# Antibody Fv substitutions against Helicobacter TrxA

The target is the putative thioredoxin TrxA from Helicobacter: MQNITEKEYGQVTKEGLVVVEFGASWCPDCVRIEPIMQALSKEYEGKVKFYKVNFDDAESLKETLNIRRIPTLLFFKNGVEVGERLIEPGNRLVIENAIKALF

The starting Fv, numbered sequentially along each chain: VH: EVQLQQSGAELVRPGALVKLSCKASGFTITDHFTHWVKQRPEQGLEWIGWIFPLTGVTIYDPRFRGKASITADTSSNTAYLQLSSLTSEDAAVYYCATEVRTDNDIKWYWGQGTTLTVSA VL: DIQMTQSPSSLFASLGGKVTITCKASQDIYNDLAWFQHKPGKGPRLLIHYASKLAPGIPSRFSGSGSGRDYSFSISNLEPEDIATYYCLQSAGIYTFGGGTKLEIK

Modelled complex:
Amino acid sequence: MQNITEKEYGQVTKEGLVVVEFGASWCPDCVRIEPIMQALSKEYEGKVKFYKVNFDDAESLKETLNIRRIPTLLFFKNGVEVGERLIEPGNRLVIENAIKALF
Amino acid sequence: EVQLQQSGAELVRPGALVKLSCKASGFTITDHFTHWVKQRPEQGLEWIGWIFPLTGVTIYDPRFRGKASITADTSSNTAYLQLSSLTSEDAAVYYCATEVRTDNDIKWYWGQGTTLTVSA
Amino acid sequence: DIQMTQSPSSLFASLGGKVTITCKASQDIYNDLAWFQHKPGKGPRLLIHYASKLAPGIPSRFSGSGSGRDYSFSISNLEPEDIATYYCLQSAGIYTFGGGTKLEIK
């Protein structure tokens, strides 16, 4: 999954189906879902774009978006945030169902 | 019957290297966080770091980088703490702990502690 | 790095009384805070997680509260078995213990 800065967020979410994860390398729950996110990123390659934002480096963005807990997954369809955010998801089924809902 | 069994007390010389072990029974460590914690006499608890054995990812407190190395062997269900270039400041009781995170709960299982003595 | 300032460092109280210990974080930690009891010769014991949730098997005379940077832990109806050192632990960054509070009962 590609790491992006808060300045790139607006550009990468403008078009298509996009998943953005807010997380951090020190975050246990982020580390726990990392194998799941890597697998899903590979399975949906070419269909859904996956990005990571470092929570500690995105002070303005996380305040604007009201991101308080990590990992938090946001879902976009053609520049519009859709569905419910996943806050601290722990299993593949929950995450993959949210991805499938983009279609 | 969940248990973390730590290796026995160690007496080592300054400059040496030691490897402490922490064997889990009653659960598997693979997809949980195993921590190491230091307590010197008359001092508080100091968090050293954790490992997520499934991926091998480790995180350390900056004060222990270069001093501590945390590893795990999922086939033996055992985590390890290696301490290098030992000094009297490393003499302490070392605890391992496994933090199990579930959807609505957090559980902590602790080992009994391993005493490390460093003497000339 | 998130600094945790735990107060007081030591505390004397009477049986049946109530004590309160505080931890202040250097930044918001979003209730990612646990309280542990530690007695000599044993591993620590989880009392409270997520700032206010009582761990299984822990008596209700233990409680936690707080938000943002400011967190409190209380023991009511103090018993002799409560003689211990108490620590907060934040998990909102690289994990950091508070300095500890040694509780004595006079």

All structures here, and all verdicts on whether binding rises, falls or holds, are computed rather than measured.

## Heavy-chain V100I/N104G

Heavy-chain V100 and N104 sit in CDR-H3, and neither has a steady contact with the target. The V100I/N104G variant looks like a better binder than the starting design in the prediction, and becomes the baseline.

Neither new residue makes a steady contact either. An effect on loop shape is possible, but the contacts don't explain the gain or say which substitution earns it.

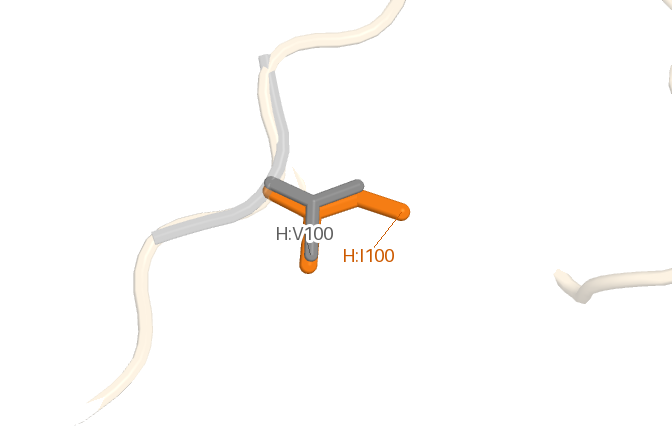
Heavy-chain V100I, with the old side chain gray and the new one orange; target residues, blue in these close-ups, are too distant to be drawn here. These views use one predicted model apiece and draw its polar contacts as dashes; the text follows the consensus of the predictions, so the two can differ.

## Heavy-chain F52W/light-chain Y30H

Heavy-chain F52 (CDR-H2) rests against target V31 and R32. Light-chain Y30 (CDR-L1) lies against target R68 and has a backbone hydrogen bond to R69. Here is the call for F52W/Y30H: predicted binding is far down.

No reliable binding mode emerges. Tryptophan may be too bulky, or histidine may cover R68 poorly, but the two effects can't be separated.

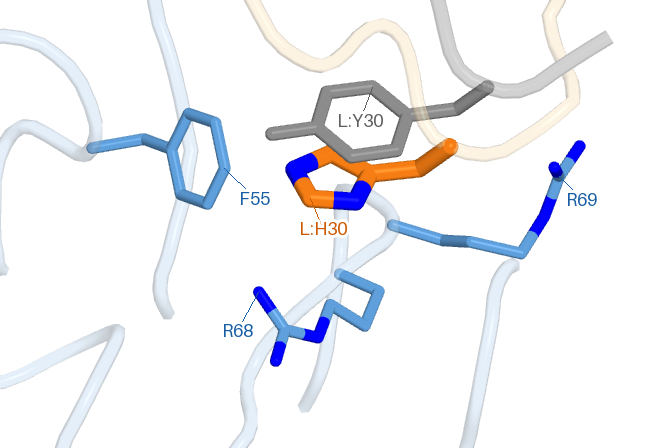
Light-chain Y30H with target F55, R68 and R69.

## Heavy-chain T55S/R101A

Heavy-chain T55 (CDR-H2) touches target P35, while heavy-chain R101 (CDR-H3) lies against target P28 and D29 and forms a salt bridge with D29. Predicted affinity class for T55S/R101A: severely compromised.

The Fv can't be placed with confidence. Alanine cannot form the salt bridge, making it the likelier culprit, though serine also gives up a methyl group near P35.

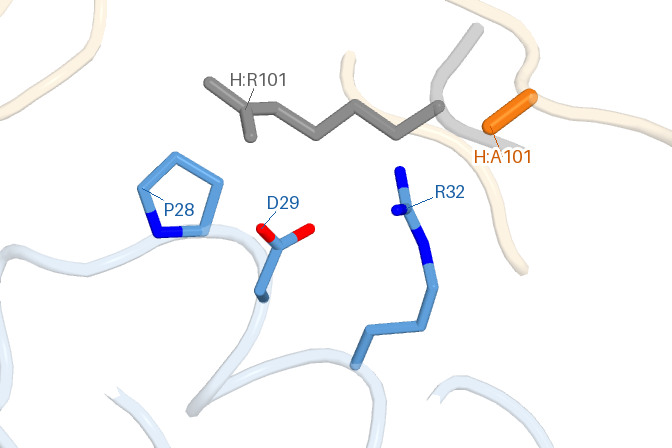
Heavy-chain R101A with target P28, D29 and R32.

## Heavy-chain T55I/light-chain Y50K

Heavy-chain T55 contacts target P35, and light-chain Y50 (CDR-L2) just grazes target R69. As modelled, T55I/Y50K looks like a worse binder than the baseline.

The isoleucine reaches target V31 and E34 as well as P35, while the lysine puts a positive charge near R69. That repulsion may outweigh the added packing, although neither substitution is tested alone.

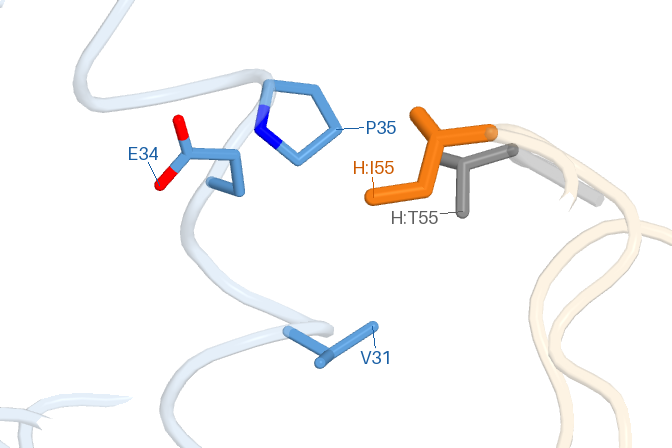
Heavy-chain T55I with target V31, E34 and P35.

## Heavy-chain F33I/D103Q

Heavy-chain F33 (CDR-H1) packs against target P28 and R32, and heavy-chain D103 (CDR-H3) brushes target G90 and N91. The call for F33I/D103Q is that computed binding drops sharply.

I33 keeps P28 but loses R32, and Q103 only skims N91. Heavy-chain R101 loses P28 and ends up near the like-charged target R32, and target R69 loses its bonds to light-chain Y30 and D32.

A new salt bridge (heavy-chain E99 to target R32) and hydrogen bond (light-chain Y50 to target R69) evidently don't compensate. Losing the flat ring may unsettle the whole interface, though D103Q could contribute.

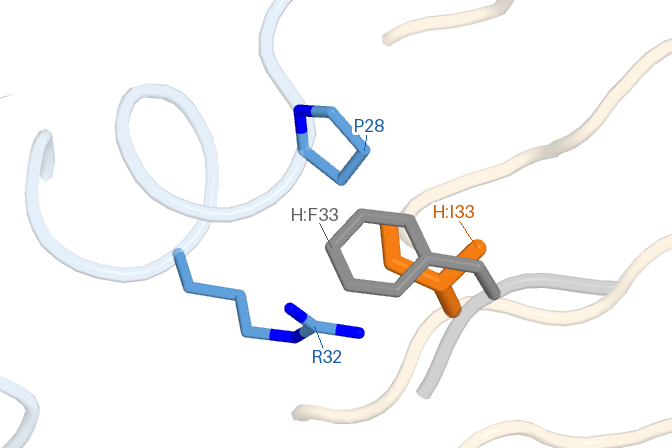
Heavy-chain F33I with target P28 and R32.

## Light-chain A55E/A92G

Light-chain A55 (CDR-L2) has no lasting target contact, and light-chain A92 (CDR-L3) lightly touches target W26. Predicted affinity class for A55E/A92G: improved. Both substitutions join the baseline.

E55 makes no steady contact and G92 still only grazes W26, so the contacts offer no explanation. Glycine might let CDR-L3 settle more comfortably, but the credit belongs to the pair.

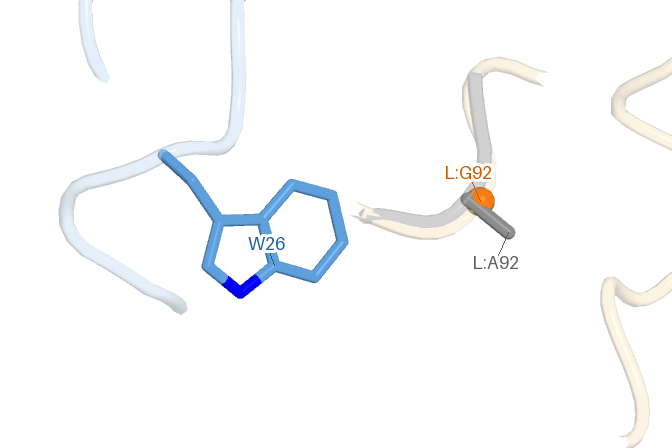
Light-chain A92G with target W26.

## Heavy-chain R101Y

Heavy-chain R101 supplies the salt bridge to target D29 and packing against P28 and D29. The R101Y variant is predicted to be a far worse binder than the baseline.

Its placement on the target is uncertain. Tyrosine offers bulk but no charge, so this result, alongside the alanine design, suggests that the position needs a long, positive side chain facing D29.

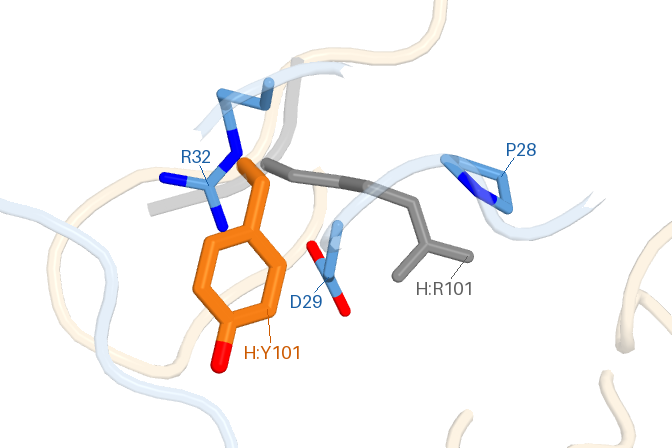
Heavy-chain R101Y overlaid on the earlier pose, with target P28, D29 and R32.

## Heavy-chain F33W

The ring of heavy-chain F33 sits against target P28 and R32. Here is the call for F33W: modelled binding is way down.

No dependable pose is found, so being aromatic is apparently not enough. With isoleucine also faring badly in a pair, the site seems to suit phenylalanine's particular size and shape.

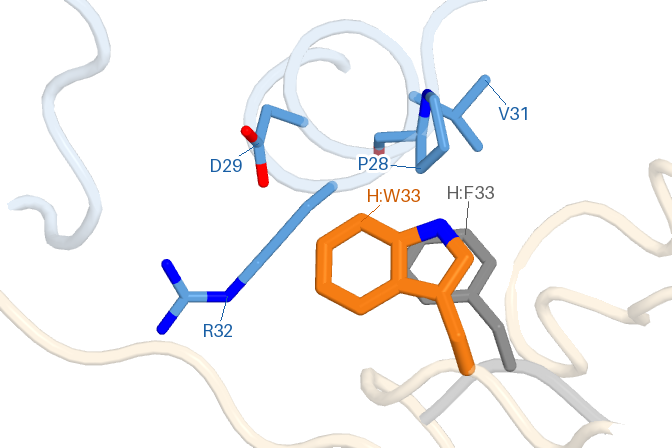
Heavy-chain F33W with target P28, D29, V31 and R32.

## Light-chain Y95M

Light-chain Y95, in CDR-L3, leans on target P28. Computed affinity class for Y95M: heavily compromised.

Methionine holds no steady target contact, and the Fv shifts position. Aromatic rings stack well against proline, and a flexible chain probably can't provide the same flat support.

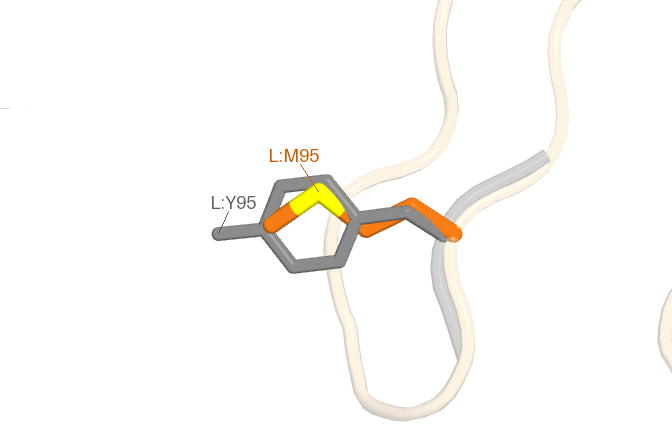
Light-chain Y95M with the old binder overlaid on the new pose; no target residue is near enough to be drawn.

## Heavy-chain D103G/light-chain G93S

Heavy-chain D103 makes glancing contact with target G90 and N91, as light-chain G93 (CDR-L3) does with target W26. In the prediction, D103G/G93S looks like a much worse binder than the baseline.

The complex has no well-defined arrangement. One loop gains a glycine and the other loses one, so altered backbone preferences in either could be responsible.

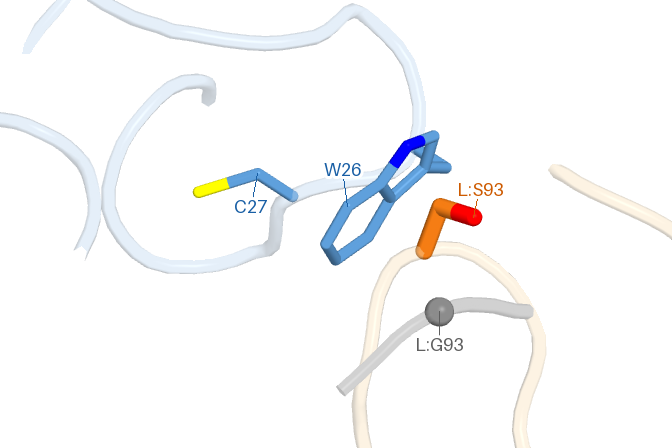
Light-chain G93S overlaid on the earlier pose, with target W26 and C27.

## Light-chain G93V

This design changes only light-chain G93, which skims target W26. The call for G93V: expected binding falls steeply.

The Fv has no convincing placement, so even a marginal contact position can matter. Glycine permits backbone angles that a branched valine resists, and CDR-L3 may depend on that freedom.

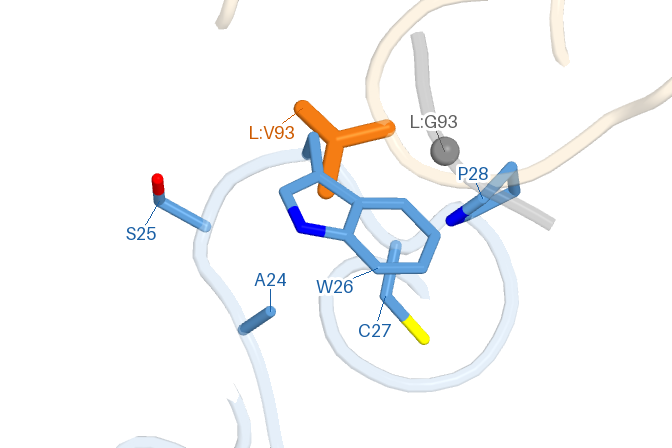
Light-chain G93V overlaid on the earlier pose, with target A24, S25, W26, C27 and P28.

## Light-chain G92L

Light-chain G92, an alanine in the starting design, is in faint contact with target W26. Predicted affinity class for G92L: badly compromised.

Leucine still only brushes W26, so its hydrophobic bulk buys no real packing. The contacts don't account for a loss this large; strain in the loop is one possibility.

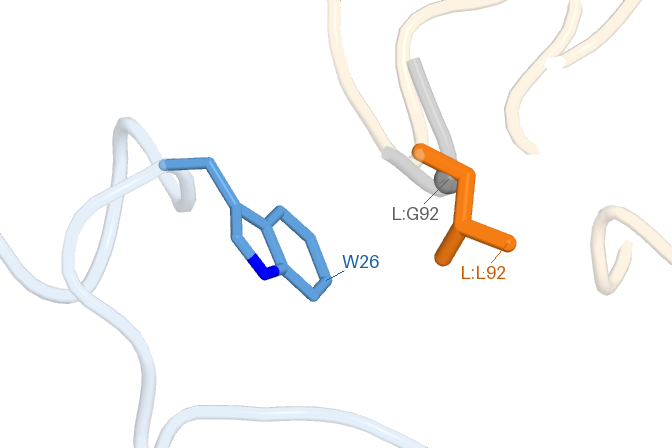
Light-chain G92L with target W26.

## Heavy-chain F52E

Heavy-chain F52 covers target V31 and R32. The F52E variant is modelled as a far poorer binder than the baseline.

No trustworthy pose results. Glutamate could in principle pair with R32, but it removes the ring and puts a charge beside nonpolar V31. Packing probably matters more here than charge complementarity.

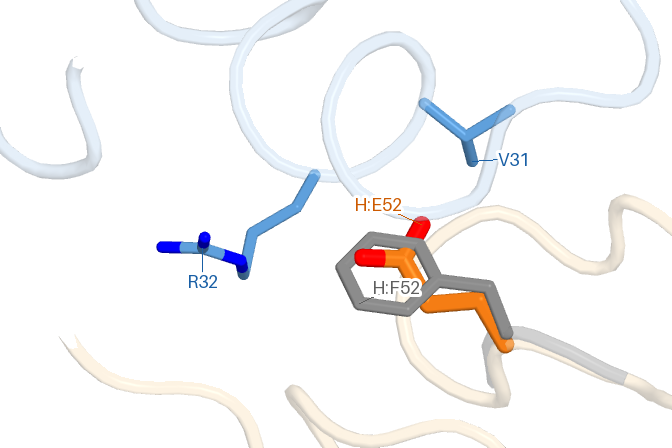
Heavy-chain F52E overlaid on the earlier pose, with target V31 and R32.

## Heavy-chain F52L/light-chain G92L

Heavy-chain F52 lies over target V31 and R32, and light-chain G92 grazes target W26. Here is the call for F52L/G92L: predicted binding is sharply down.

The binding mode is unresolved. G92L is already very damaging alone, so this design says little about whether leucine can stand in for F52.

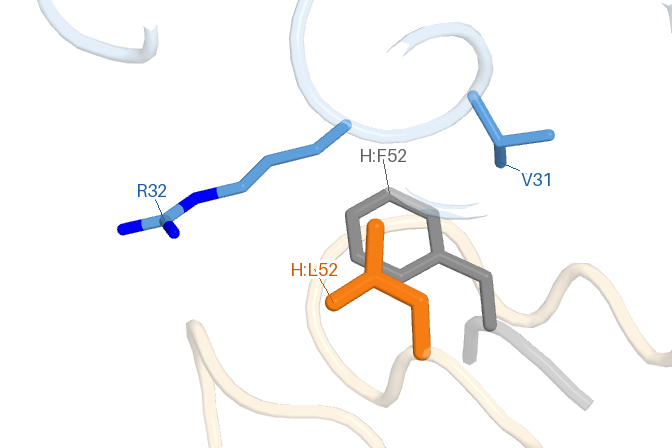
Heavy-chain F52L with target V31 and R32.

## Light-chain Y50R/G93N

Light-chain Y50 and G93 only just reach target R69 and W26, respectively. Expected affinity class for Y50R/G93N: compromised.

R50 forms a salt bridge with target E88 and presses against R69, but brings like charges together there, as lysine did. N93 packs against W26, so a side chain can fit at this position. Repulsion from R69, the lost glycine, or both may outweigh the new contacts.

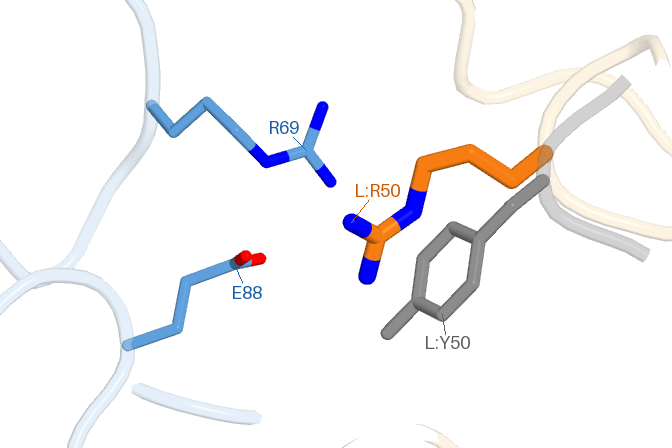
Light-chain Y50R with target R69 and E88.

## Light-chain G92P

Light-chain G92 sits at the edge of target W26. By prediction, G92P looks like a far weaker binder than the baseline.

The Fv can't be positioned reliably. Proline restricts the backbone and removes its amide hydrogen. Taken with the leucine result, this suggests that the position favors a small, unconstraining residue.

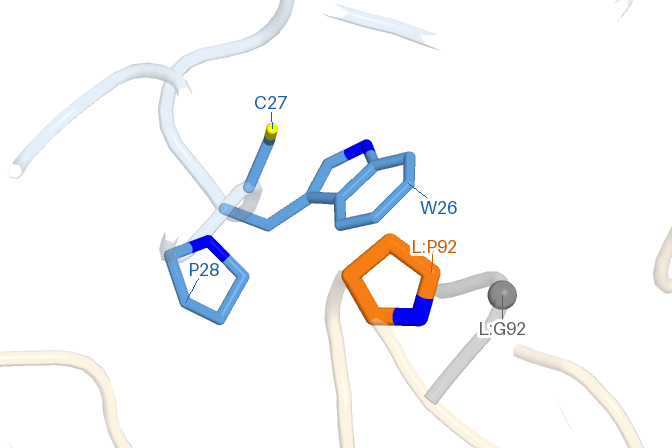
Light-chain G92P overlaid on the earlier pose, with target W26, C27 and P28.

## Light-chain G93L

Light-chain G93 has only its slight contact with target W26. The call for G93L is that computed binding is far down.

The Fv adopts a different pose, with L93 against target Y44 and K47. Those contacts more likely signal that the original fit is disrupted than that a useful new site is available.

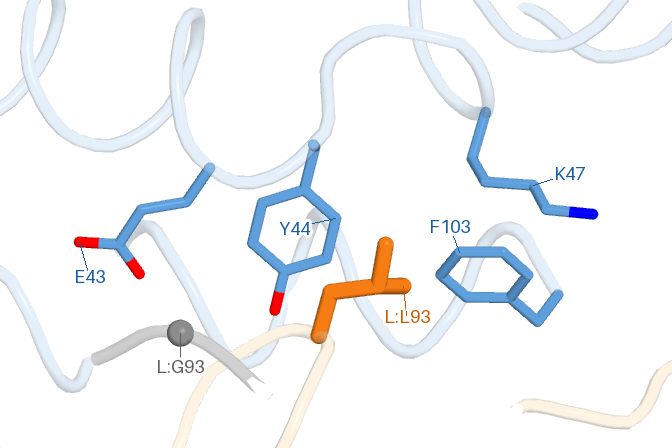
Light-chain G93L with the old binder overlaid on the new pose, and target E43, Y44, K47 and F103.

## Light-chain Y30R

Light-chain Y30 lies along target R68 and has a backbone hydrogen bond to R69. Predicted affinity class for Y30R: improved. The substitution is carried forward.

Arginine keeps both interactions and also reaches target F55, while light-chain D32 is no longer close to the like-charged target E88. The added packing, perhaps with a cation–π contribution, and the relieved repulsion plausibly outweigh placing another positive charge near R69.

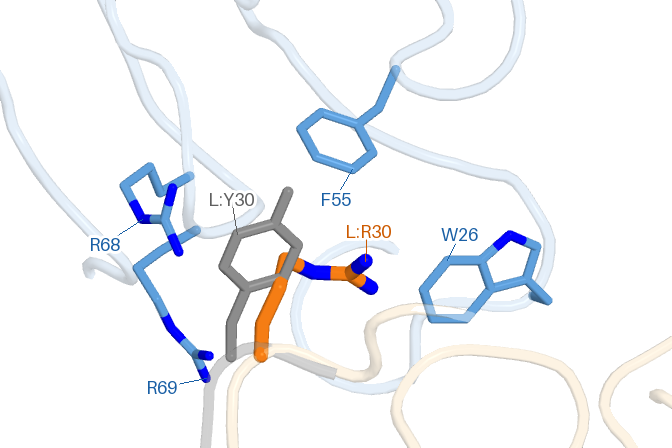
Light-chain Y30R with target W26, F55, R68 and R69.

## What the predictions favor against TrxA

The best design overall carries heavy-chain V100I/N104G and light-chain Y30R/A55E/A92G. It has a confidently modelled interface and is predicted to bind far better than the starting Fv.

Its sequence: VH: EVQLQQSGAELVRPGALVKLSCKASGFTITDHFTHWVKQRPEQGLEWIGWIFPLTGVTIYDPRFRGKASITADTSSNTAYLQLSSLTSEDAAVYYCATEIRTDGDIKWYWGQGTTLTVSA VL: DIQMTQSPSSLFASLGGKVTITCKASQDIRNDLAWFQHKPGKGPRLLIHYASKLEPGIPSRFSGSGSGRDYSFSISNLEPEDIATYYCLQSGGIYTFGGGTKLEIK

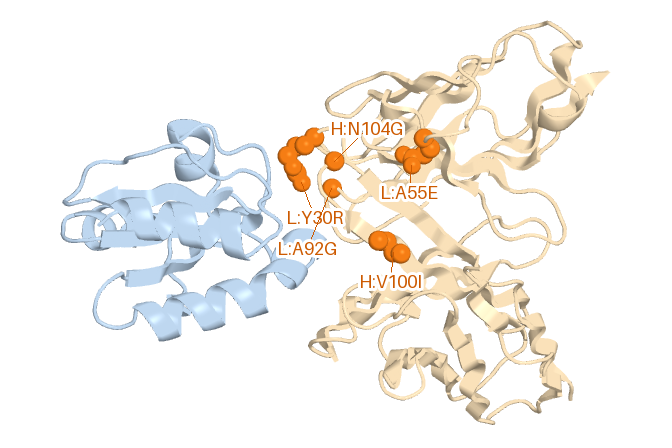
The final complex, with the target pale blue, the binder pale orange and side chains that differ from the start as orange spheres.

The predictions favor aromatic cover for the target's helical patch at P28, V31 and R32. Heavy-chain F33 and F52 and light-chain Y95 each resist a single substitution, so keep those rings. Heavy-chain W50 (on target P28 and V31), V57 (on V31) and I59 (on W26) add nonpolar packing but are never varied. Heavy-chain T55 covers target P35 and is changed only in pairs, without benefit.

For the charged sites, the predictions favor arginine at heavy-chain 101 facing target D29, and retain the untested light-chain D32 salt bridge to target R69. Arginine also suits light-chain 30, where it spans target F55 and R68. Both designs with a positive charge at light-chain 50, beside R69, fare worse, though each carries a second substitution.

Near target W26, the predictions favor glycine at light-chain 92 and 93. Avoid leucine or proline at 92 and valine or leucine at 93, and avoid enlarging heavy-chain F33 or trading the heavy-chain F52 ring for an acid.